# A minibinder against a deazaflavin-dependent oxidoreductase

A tyrosine on a helix of the target lies against the binder's first helix, offering a ring for nonpolar contact and a hydroxyl for hydrogen bonding. The target is a nitroreductase family deazaflavin-dependent oxidoreductase from a Chloroflexota bacterium.

Target sequence: MTVKVPPRGTHGVPFPKFPSPLARLFSRLQARGFRRSRGGHTQGGVDAILLHTVGARSGEPRTALLGYITEMPDSWLVIASLAGAARNPGWLHNLAHDPQATIEFGDGRRVEVRAETLEGADLEAAWTRIAREAPEYKKYESKTDRPIPVIRLRKAAIPPR

Starting binder, 63 residues: MSKKSIILYLMEVLNALDSDGDDDDDDDEEPATPKDIFKAFFAQFLFDYLKFGPEEAFEVLFN

A model of the two together, with the target as the first chain:
């Protein structure tokens, strides 16, 4: 079970490349706001998590604030849409390098997970659910020819020490 | 565009900043300009404002 990074699209929403220290600053601001709001319990109703990954090249901890959909107990979906950009998000590259990650929920609970890319019937079922619960992702998908991965984050067994 | 849609969009846009520098997919991306940096700070502020209101948004950004 692996995380797959599709080819970069030939077109999509353009985003500039930020220097790493500045990107790290914005990641910290997102995490601070998320924790202070206890996961965004305010207006809007967007279910969100902090996804903690290991940087694919750097080996350093990285954090992304993502919307998610609960698939079943101990299983969550995140969508690698990046607002319709032609490139894949950094957290997807990180998961492809190391599919082990940590979810942090708004109440501070941390869950160790293993990531996998949905395919076939699972992918079809996921998009049916996404179209119902968060149709915004379909709009992002329409802005690029990049295949948009849907990633399952499933609670991992804690290895014996 | 609903409030939920705006919040999700801003979250997605802010994630575009975090390529980790490890991403070969961005070889053709232009470097961020001062205008792009301003837009990112504005997007972060607007995201926090919509989620918690103005007081908390200022505290996140300026403290």
């Amino acid at each position: 079970m692996t995380v797959k990074v599709p080819p970069r699209g030939t077109h999509g929403v353009p985003f500039p490349k930020f220097p790493s220290p500045l990107a790290r600053l914005f990641s910290r601001l997102q995490a601070r706001g998320f924790r202070r709001s206890r996961g965004g319990h305010t207006q809007g109703g967007v279910d969100a998590i902090l996804l903690h990954t290991v940087g694919a090249r750097s080996g350093e901890p990285r954090t992304a604030l993502l919307g998610y959909i609960t698939e079943m107990p101990d299983s969550w979906l995140v969508i690698a849409s990046l607002a319709g950009a032609a490139r894949n998000p950094g957290w997807l590259h990180n998961l492809a390098h190391d599919p082990q990650a940590t979810i942090e929920f708004g109440d501070g609970r941390r869950v160790e997970v293993r990531a996998e890319t949905l395919e076939g019937a699972d992918l079809e079922a996921a998009w049916t659910r996404i179209a119902r619960e968060a149709p915004e992702y379909k709009k992002y998908e329409s802005k690029t020819d990049r295949p948009i991965p849907v990633i399952r984050l499933r609670k991992a067994a804690i290895p014996p020490r | 565009m609903s409030k939920k849609s705006i919040i999700l969009y801003l979250m997605e846009v802010l994630n575009a900043l975090d390529s980790d520098g490890d991403d070969d997919d961005d070889d053709d991306e232009e470097p961020a300009t001062p205008k792009d940096i301003f837009k990112a700070f504005f997007a972060q502020f607007l995201f926090d404002y919509l989620k918690f209101g103005p007081e908390e948004a200022f505290e996140v950004l300026f403290n």

That tyrosine is Y140. Beyond it, the binder drapes an acidic loop over target arginines and adds two further helices. Nothing here is measured in a laboratory: the structures are predicted, and each outcome is judged from them. Each mutant is compared with its parent, the best design so far, and its changes are kept only if it improves on that parent.

## The acidic loop and its flanking helices

With M11Q, D22S and P31E, predicted affinity is about the same. Q11 keeps methionine's contact with target L65 but not A48 or L66. S22 trades hydrogen bonds to the target's A56–S58 backbone for contact with H93, and position 31 stays peripheral. The lost contacts appear dispensable or compensated.

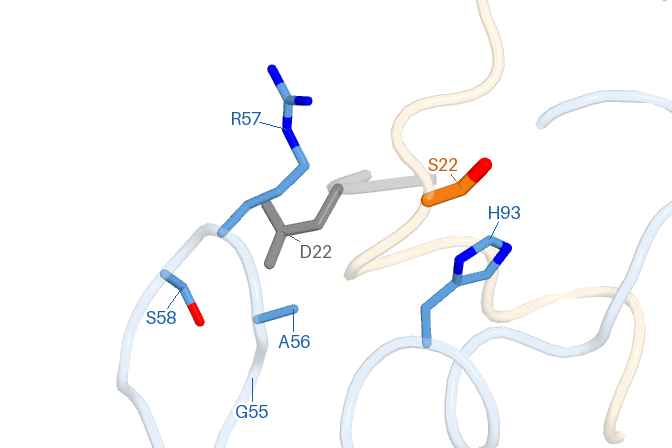
D22S is shown with the old side chain gray, the new one orange, and target G55, A56, R57, S58 and H93 blue. Throughout, dashed lines are the polar contacts of just the one model drawn; the description keeps to bonds found in a majority of the models.

The K4R and K51Q mutant is expected to be a much stronger binder and becomes the parent. R4 leaves target G44 and E133 for a salt bridge with E136. Where K51 rests against target G40, Q51 meets H41 and hydrogen-bonds to T42 and the V46 backbone. Binder K3 and L50 also bond to target T42. This network plausibly secures the target loop, though neither change is tested alone.

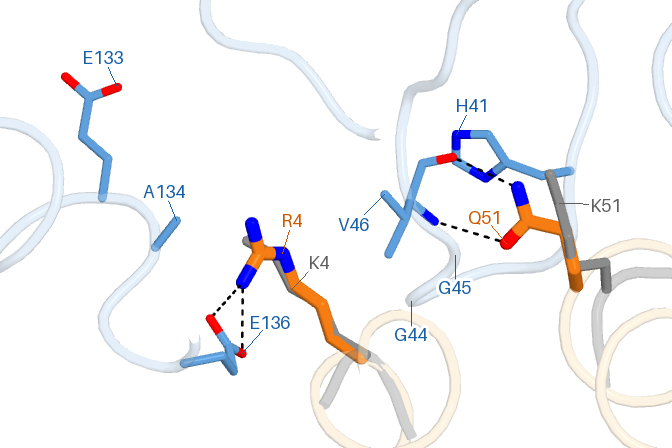
K51Q and K4R appear with target H41, G44, V46, E133 and E136.

Combining L8V, L14Q and F47V makes predicted affinity much lower. V8 retains leucine's partners, and Q14 gains a hydrogen bond to target S27, but V47 cannot reach target L65 as the ring does. Lost hydrophobic bulk, or a polar amide against target F26, may be responsible.

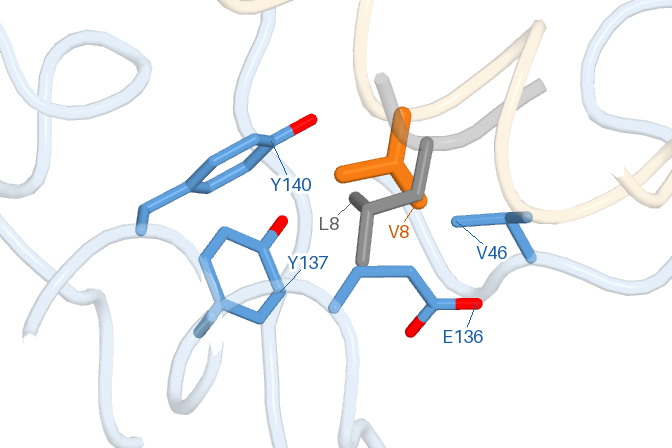
L8V sits among target V46, E136, Y137 and Y140.

## The rim and the turn after the second helix

The mutant carrying A32W, E56W and E59W is expected to be a weaker binder. W32 loses the backbone hydrogen bond to target K17, and both glutamates' salt bridges to target R36 disappear. The large rings apparently fail to repay these polar losses.

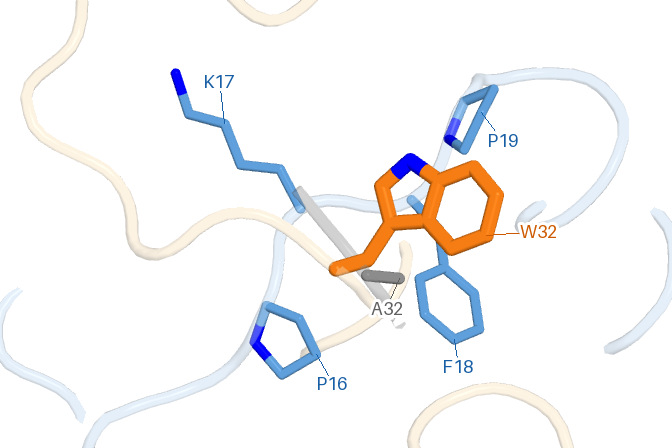
A32W lies beside target P16, K17, F18 and P19.

Predicted affinity is much lower with E30K, F52D and G53I. K30 keeps its backbone bond to target K17. D52, however, abandons the patch that phenylalanine covers, target G33, F34, S37 and H41, and neighboring backbone bonds to target T42 break. Isoleucine may also strain a turn suited to glycine.

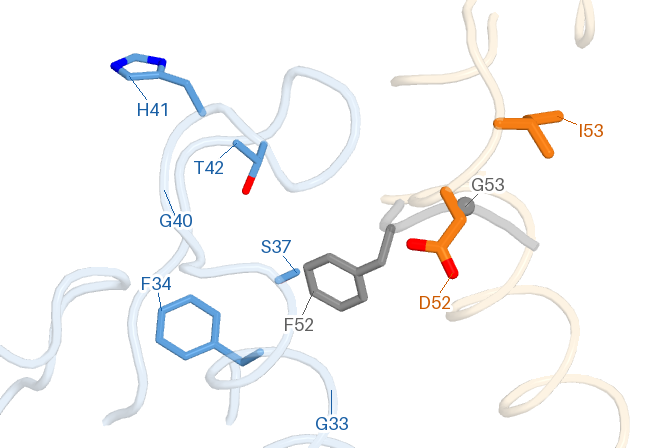
F52D and G53I are drawn with target G33, F34, S37, H41 and T42.

D25L with F52I gives lower predicted affinity. L25 loses aspartate's hydrogen bonds to target R8, N88 and H93. I52 reaches only target S37, and backbone bonds to T42 again break. Hydrophobicity alone may not replace a flat ring, but the two changes cannot be separated here.

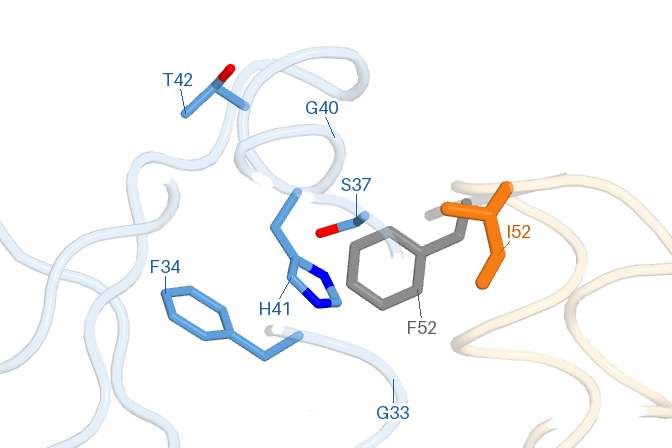
F52I is shown near target G33, F34, S37 and H41.

## The first helix and the opposing target loops

The L8I, A16I and Q51L mutant is expected to be a much weaker binder. I8 loses target Y140, while I16 preserves alanine's contacts. L51 touches target G40 and H41 but lacks glutamine's hydrogen bonds to T42 and V46, a likely source of the loss.

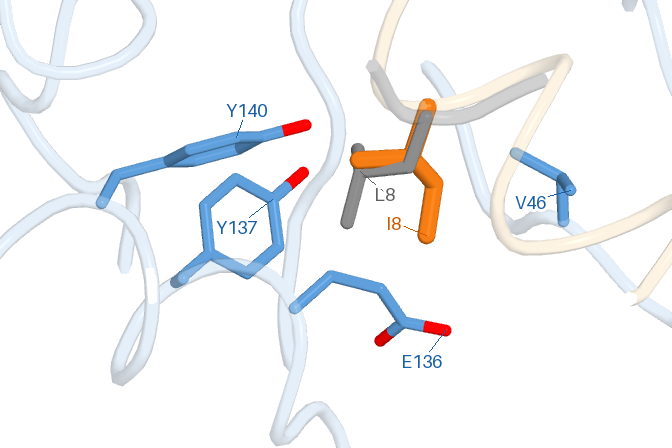
L8I appears with target V46, E136, Y137 and Y140.

E12Y, E29Y and F52S together leave predicted affinity much lower. Binder E12 bonds to target S81 and the backbone of L82 and A83, a natural seat for a carboxylate, whereas Y12 bonds to target G67 and Y137. Y29 forfeits salt bridges to target R8 and R87, and S52 only grazes the surface. Any of these could contribute.

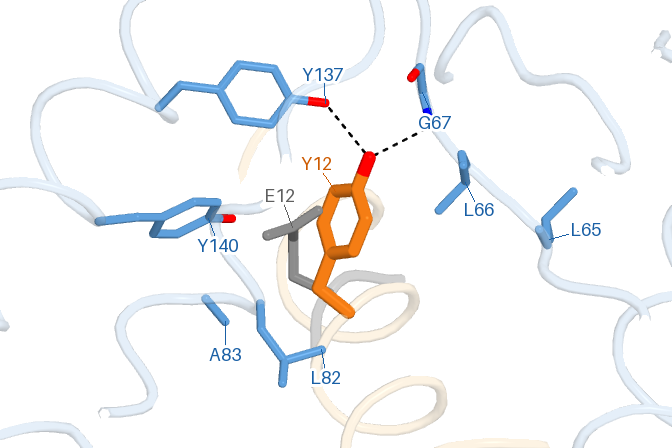
E12Y is drawn among target G67, L82, A83, Y137 and Y140.

## Against the target's helices

For E30P, F52Y and E56I, predicted affinity is higher, and this mutant becomes the parent. Y52 keeps a ring against target G33, F34 and S37 and adds a hydrogen bond to the F34 backbone. I56 gives up a salt bridge but lies against target R36 and S37. P30 retains the bond to target K17 and may stiffen the loop. Their individual shares are unknown.

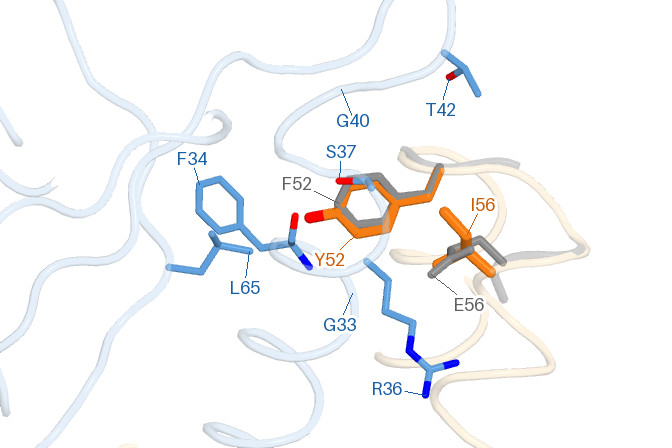
F52Y and E56I are shown with target G33, F34, R36 and S37.

Pairing L8I with D22S leaves predicted affinity essentially unchanged. I8 again loses target Y140, and S22 gives up bonds to target R57, S58 and R62. This tolerance suggests that Q51L or A16I accounts for the earlier drop involving L8I.

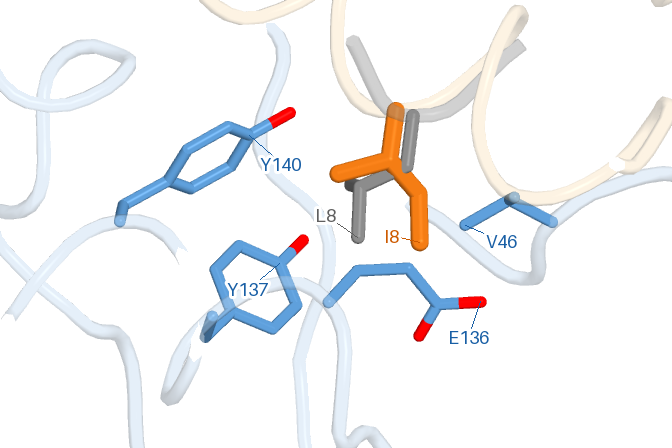
L8I lies near target V46, E136, Y137 and Y140.

The S5T and G53F mutant is expected to be a much weaker binder. T5 holds target E136 just as serine does. F53 finds no lasting partner, whereas glycine skims target T42. These contacts explain little, but both replacements of G53 accompany large losses, suggesting that the turn needs glycine's flexibility.

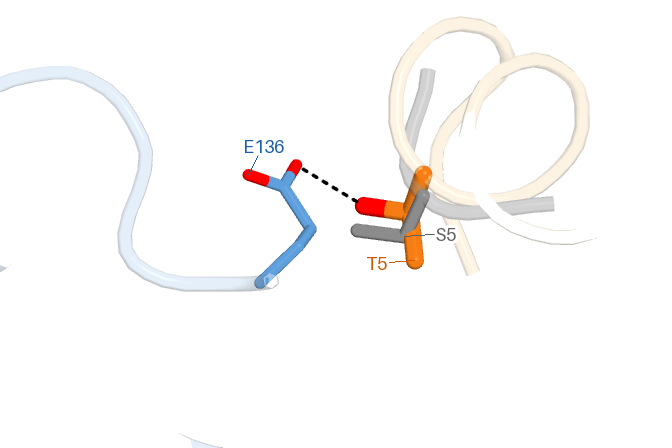
S5T is drawn beside target E136.

## The amino-terminal helix and the long loop

With K3H and D25A, predicted affinity holds about level. H3 touches target G44 in place of bonding to T42 and Q43, and A25 sheds hydrogen bonds to target R8, N88 and H93. Both networks seem expendable, which points toward F52I in the earlier D25L mutant.

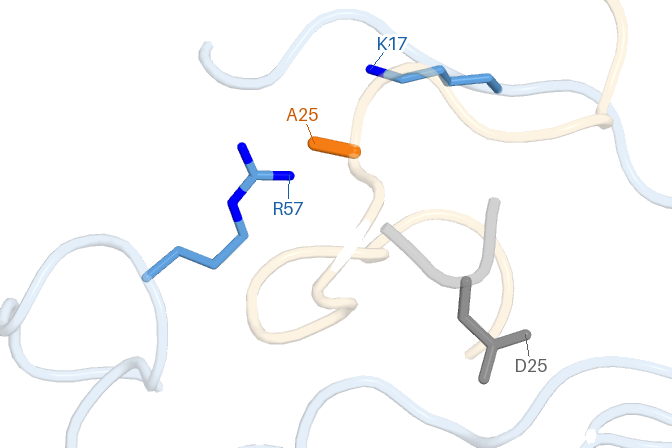
D25A is shown with target K17 and R57, the old binder overlaid on the new pose.

K3R, D27L and P31S make little difference to predicted affinity. R3 reproduces lysine's bonds to target T42 and Q43, and S31 remains marginal. L27 loses a salt bridge to target K17, perhaps one that water already weakens.

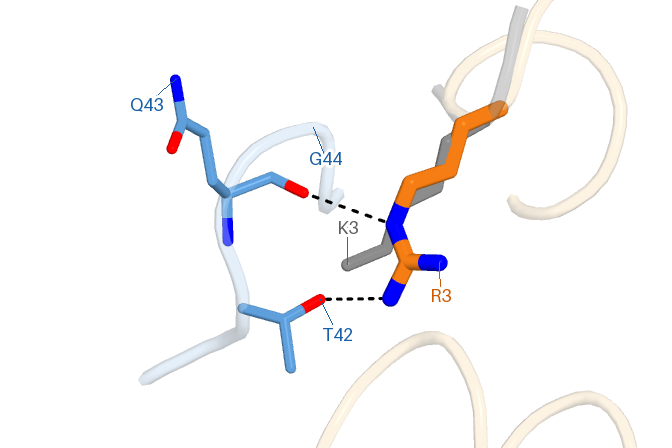
K3R appears beside target T42, Q43 and G44.

The Y9D, E12D and Q44P mutant has much lower predicted affinity. D9 gains a salt bridge to target K139, and D12 keeps glutamate's hydrogen bonds, but binder positions 8 and 12 both lose target Y140. P44 loses target L29 and Q30, and proline probably disturbs the second helix.

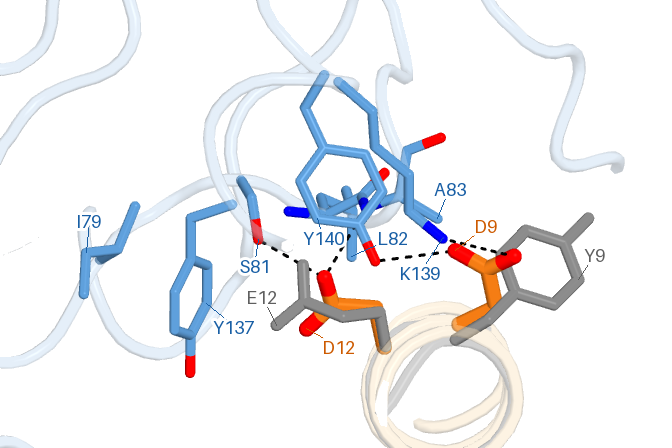
E12D and Y9D are drawn with target S81, L82, A83, K139 and Y140.

With K3F, L14Y and A32L, the design is expected to be a weaker binder. F3 drops lysine's hydrogen bonds, while Y14 gains contact with target F26 and Q30. Like tryptophan, L32 loses the backbone bond to target K17. Since the K3H mutant tolerates losing lysine's bonds, position 32 is a likelier cause than position 3.

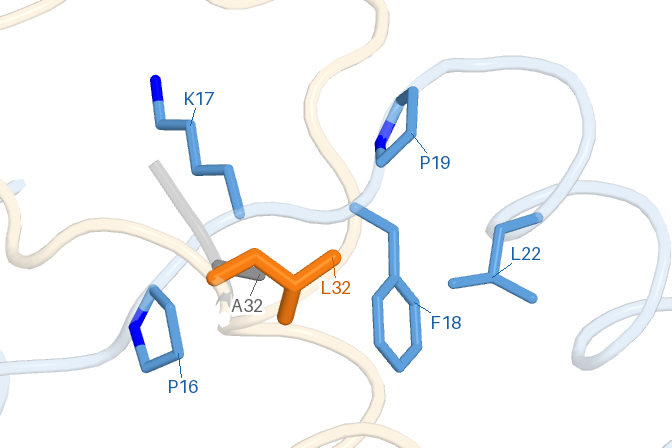
A32L sits near target P16, K17, F18, P19 and L22.

Predicted affinity is about the same after D24E and E29D. E24 loses the salt bridge to target R57, while D29 pairs with both target R8 and R87. Exact side-chain length seems to matter little in this stretch.

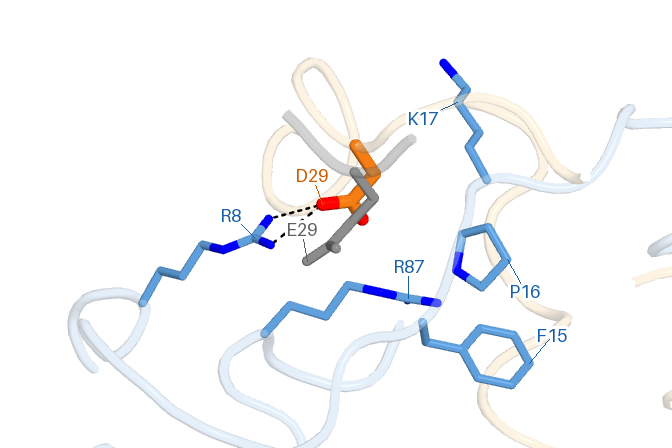
E29D is shown with target R8, K17 and R87.

N15I, D25N and Y52M yield much lower predicted affinity. I15 cannot make asparagine's hydrogen bond to the target L65 backbone, N25 disengages, and M52 loses target F34. Because the D25A mutant disengages without evident cost, positions 15 and 52 are the likelier causes.

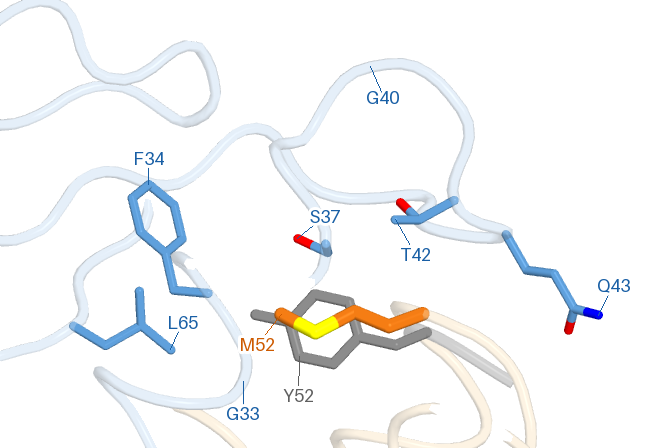
Y52M appears with target G33, F34, S37 and T42.

## The whole interface

The best design carries K4R, E30P, K51Q, F52Y and E56I. Its interface is confidently modelled, and it is expected to be a much stronger binder than the starting design.

Final sequence: MSKRSIILYLMEVLNALDSDGDDDDDDDEPPATPKDIFKAFFAQFLFDYLQYGPEIAFEVLFN

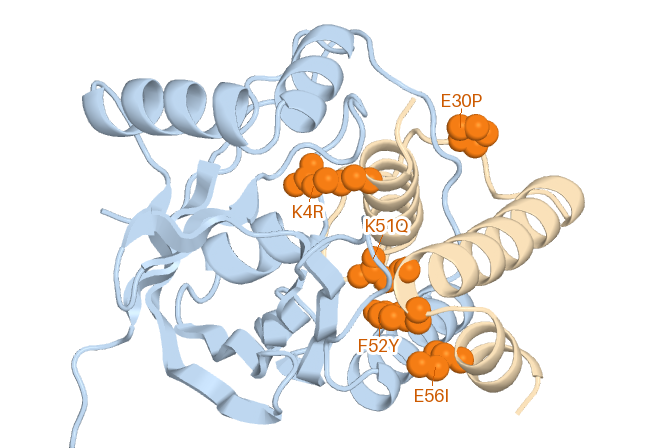
The final complex shows the target in pale blue and the binder in pale orange, with side chains that differ from the start as orange spheres.

Every mutant combines changes, so preferences at single positions are inferences. The predictions most consistently favor a particular ending to the binder's second helix: glutamine at 51 to bond with the target's T42–V46 loop, an aromatic ring at 52 against target G33, F34 and S37, and glycine at 53. Tyrosine at 52 offers an added hydrogen bond.

On the first helix, they favor arginine at 4 facing target E136, leucine or isoleucine at 8, glutamate at 12 reaching target S81–A83 beside Y140, and asparagine at 15 for the target L65 backbone. Elsewhere they favor keeping the binder's small A32, polar Q44 and bulky F47.

Binder position 3 and acidic loop positions 22, 24, 25 and 27 tolerate some substitution despite their polar contacts. The predictions argue against nonaromatic residues at 52, bulk at 32 or 53, hydrophobic replacements at 15 or 51, and proline within the second helix.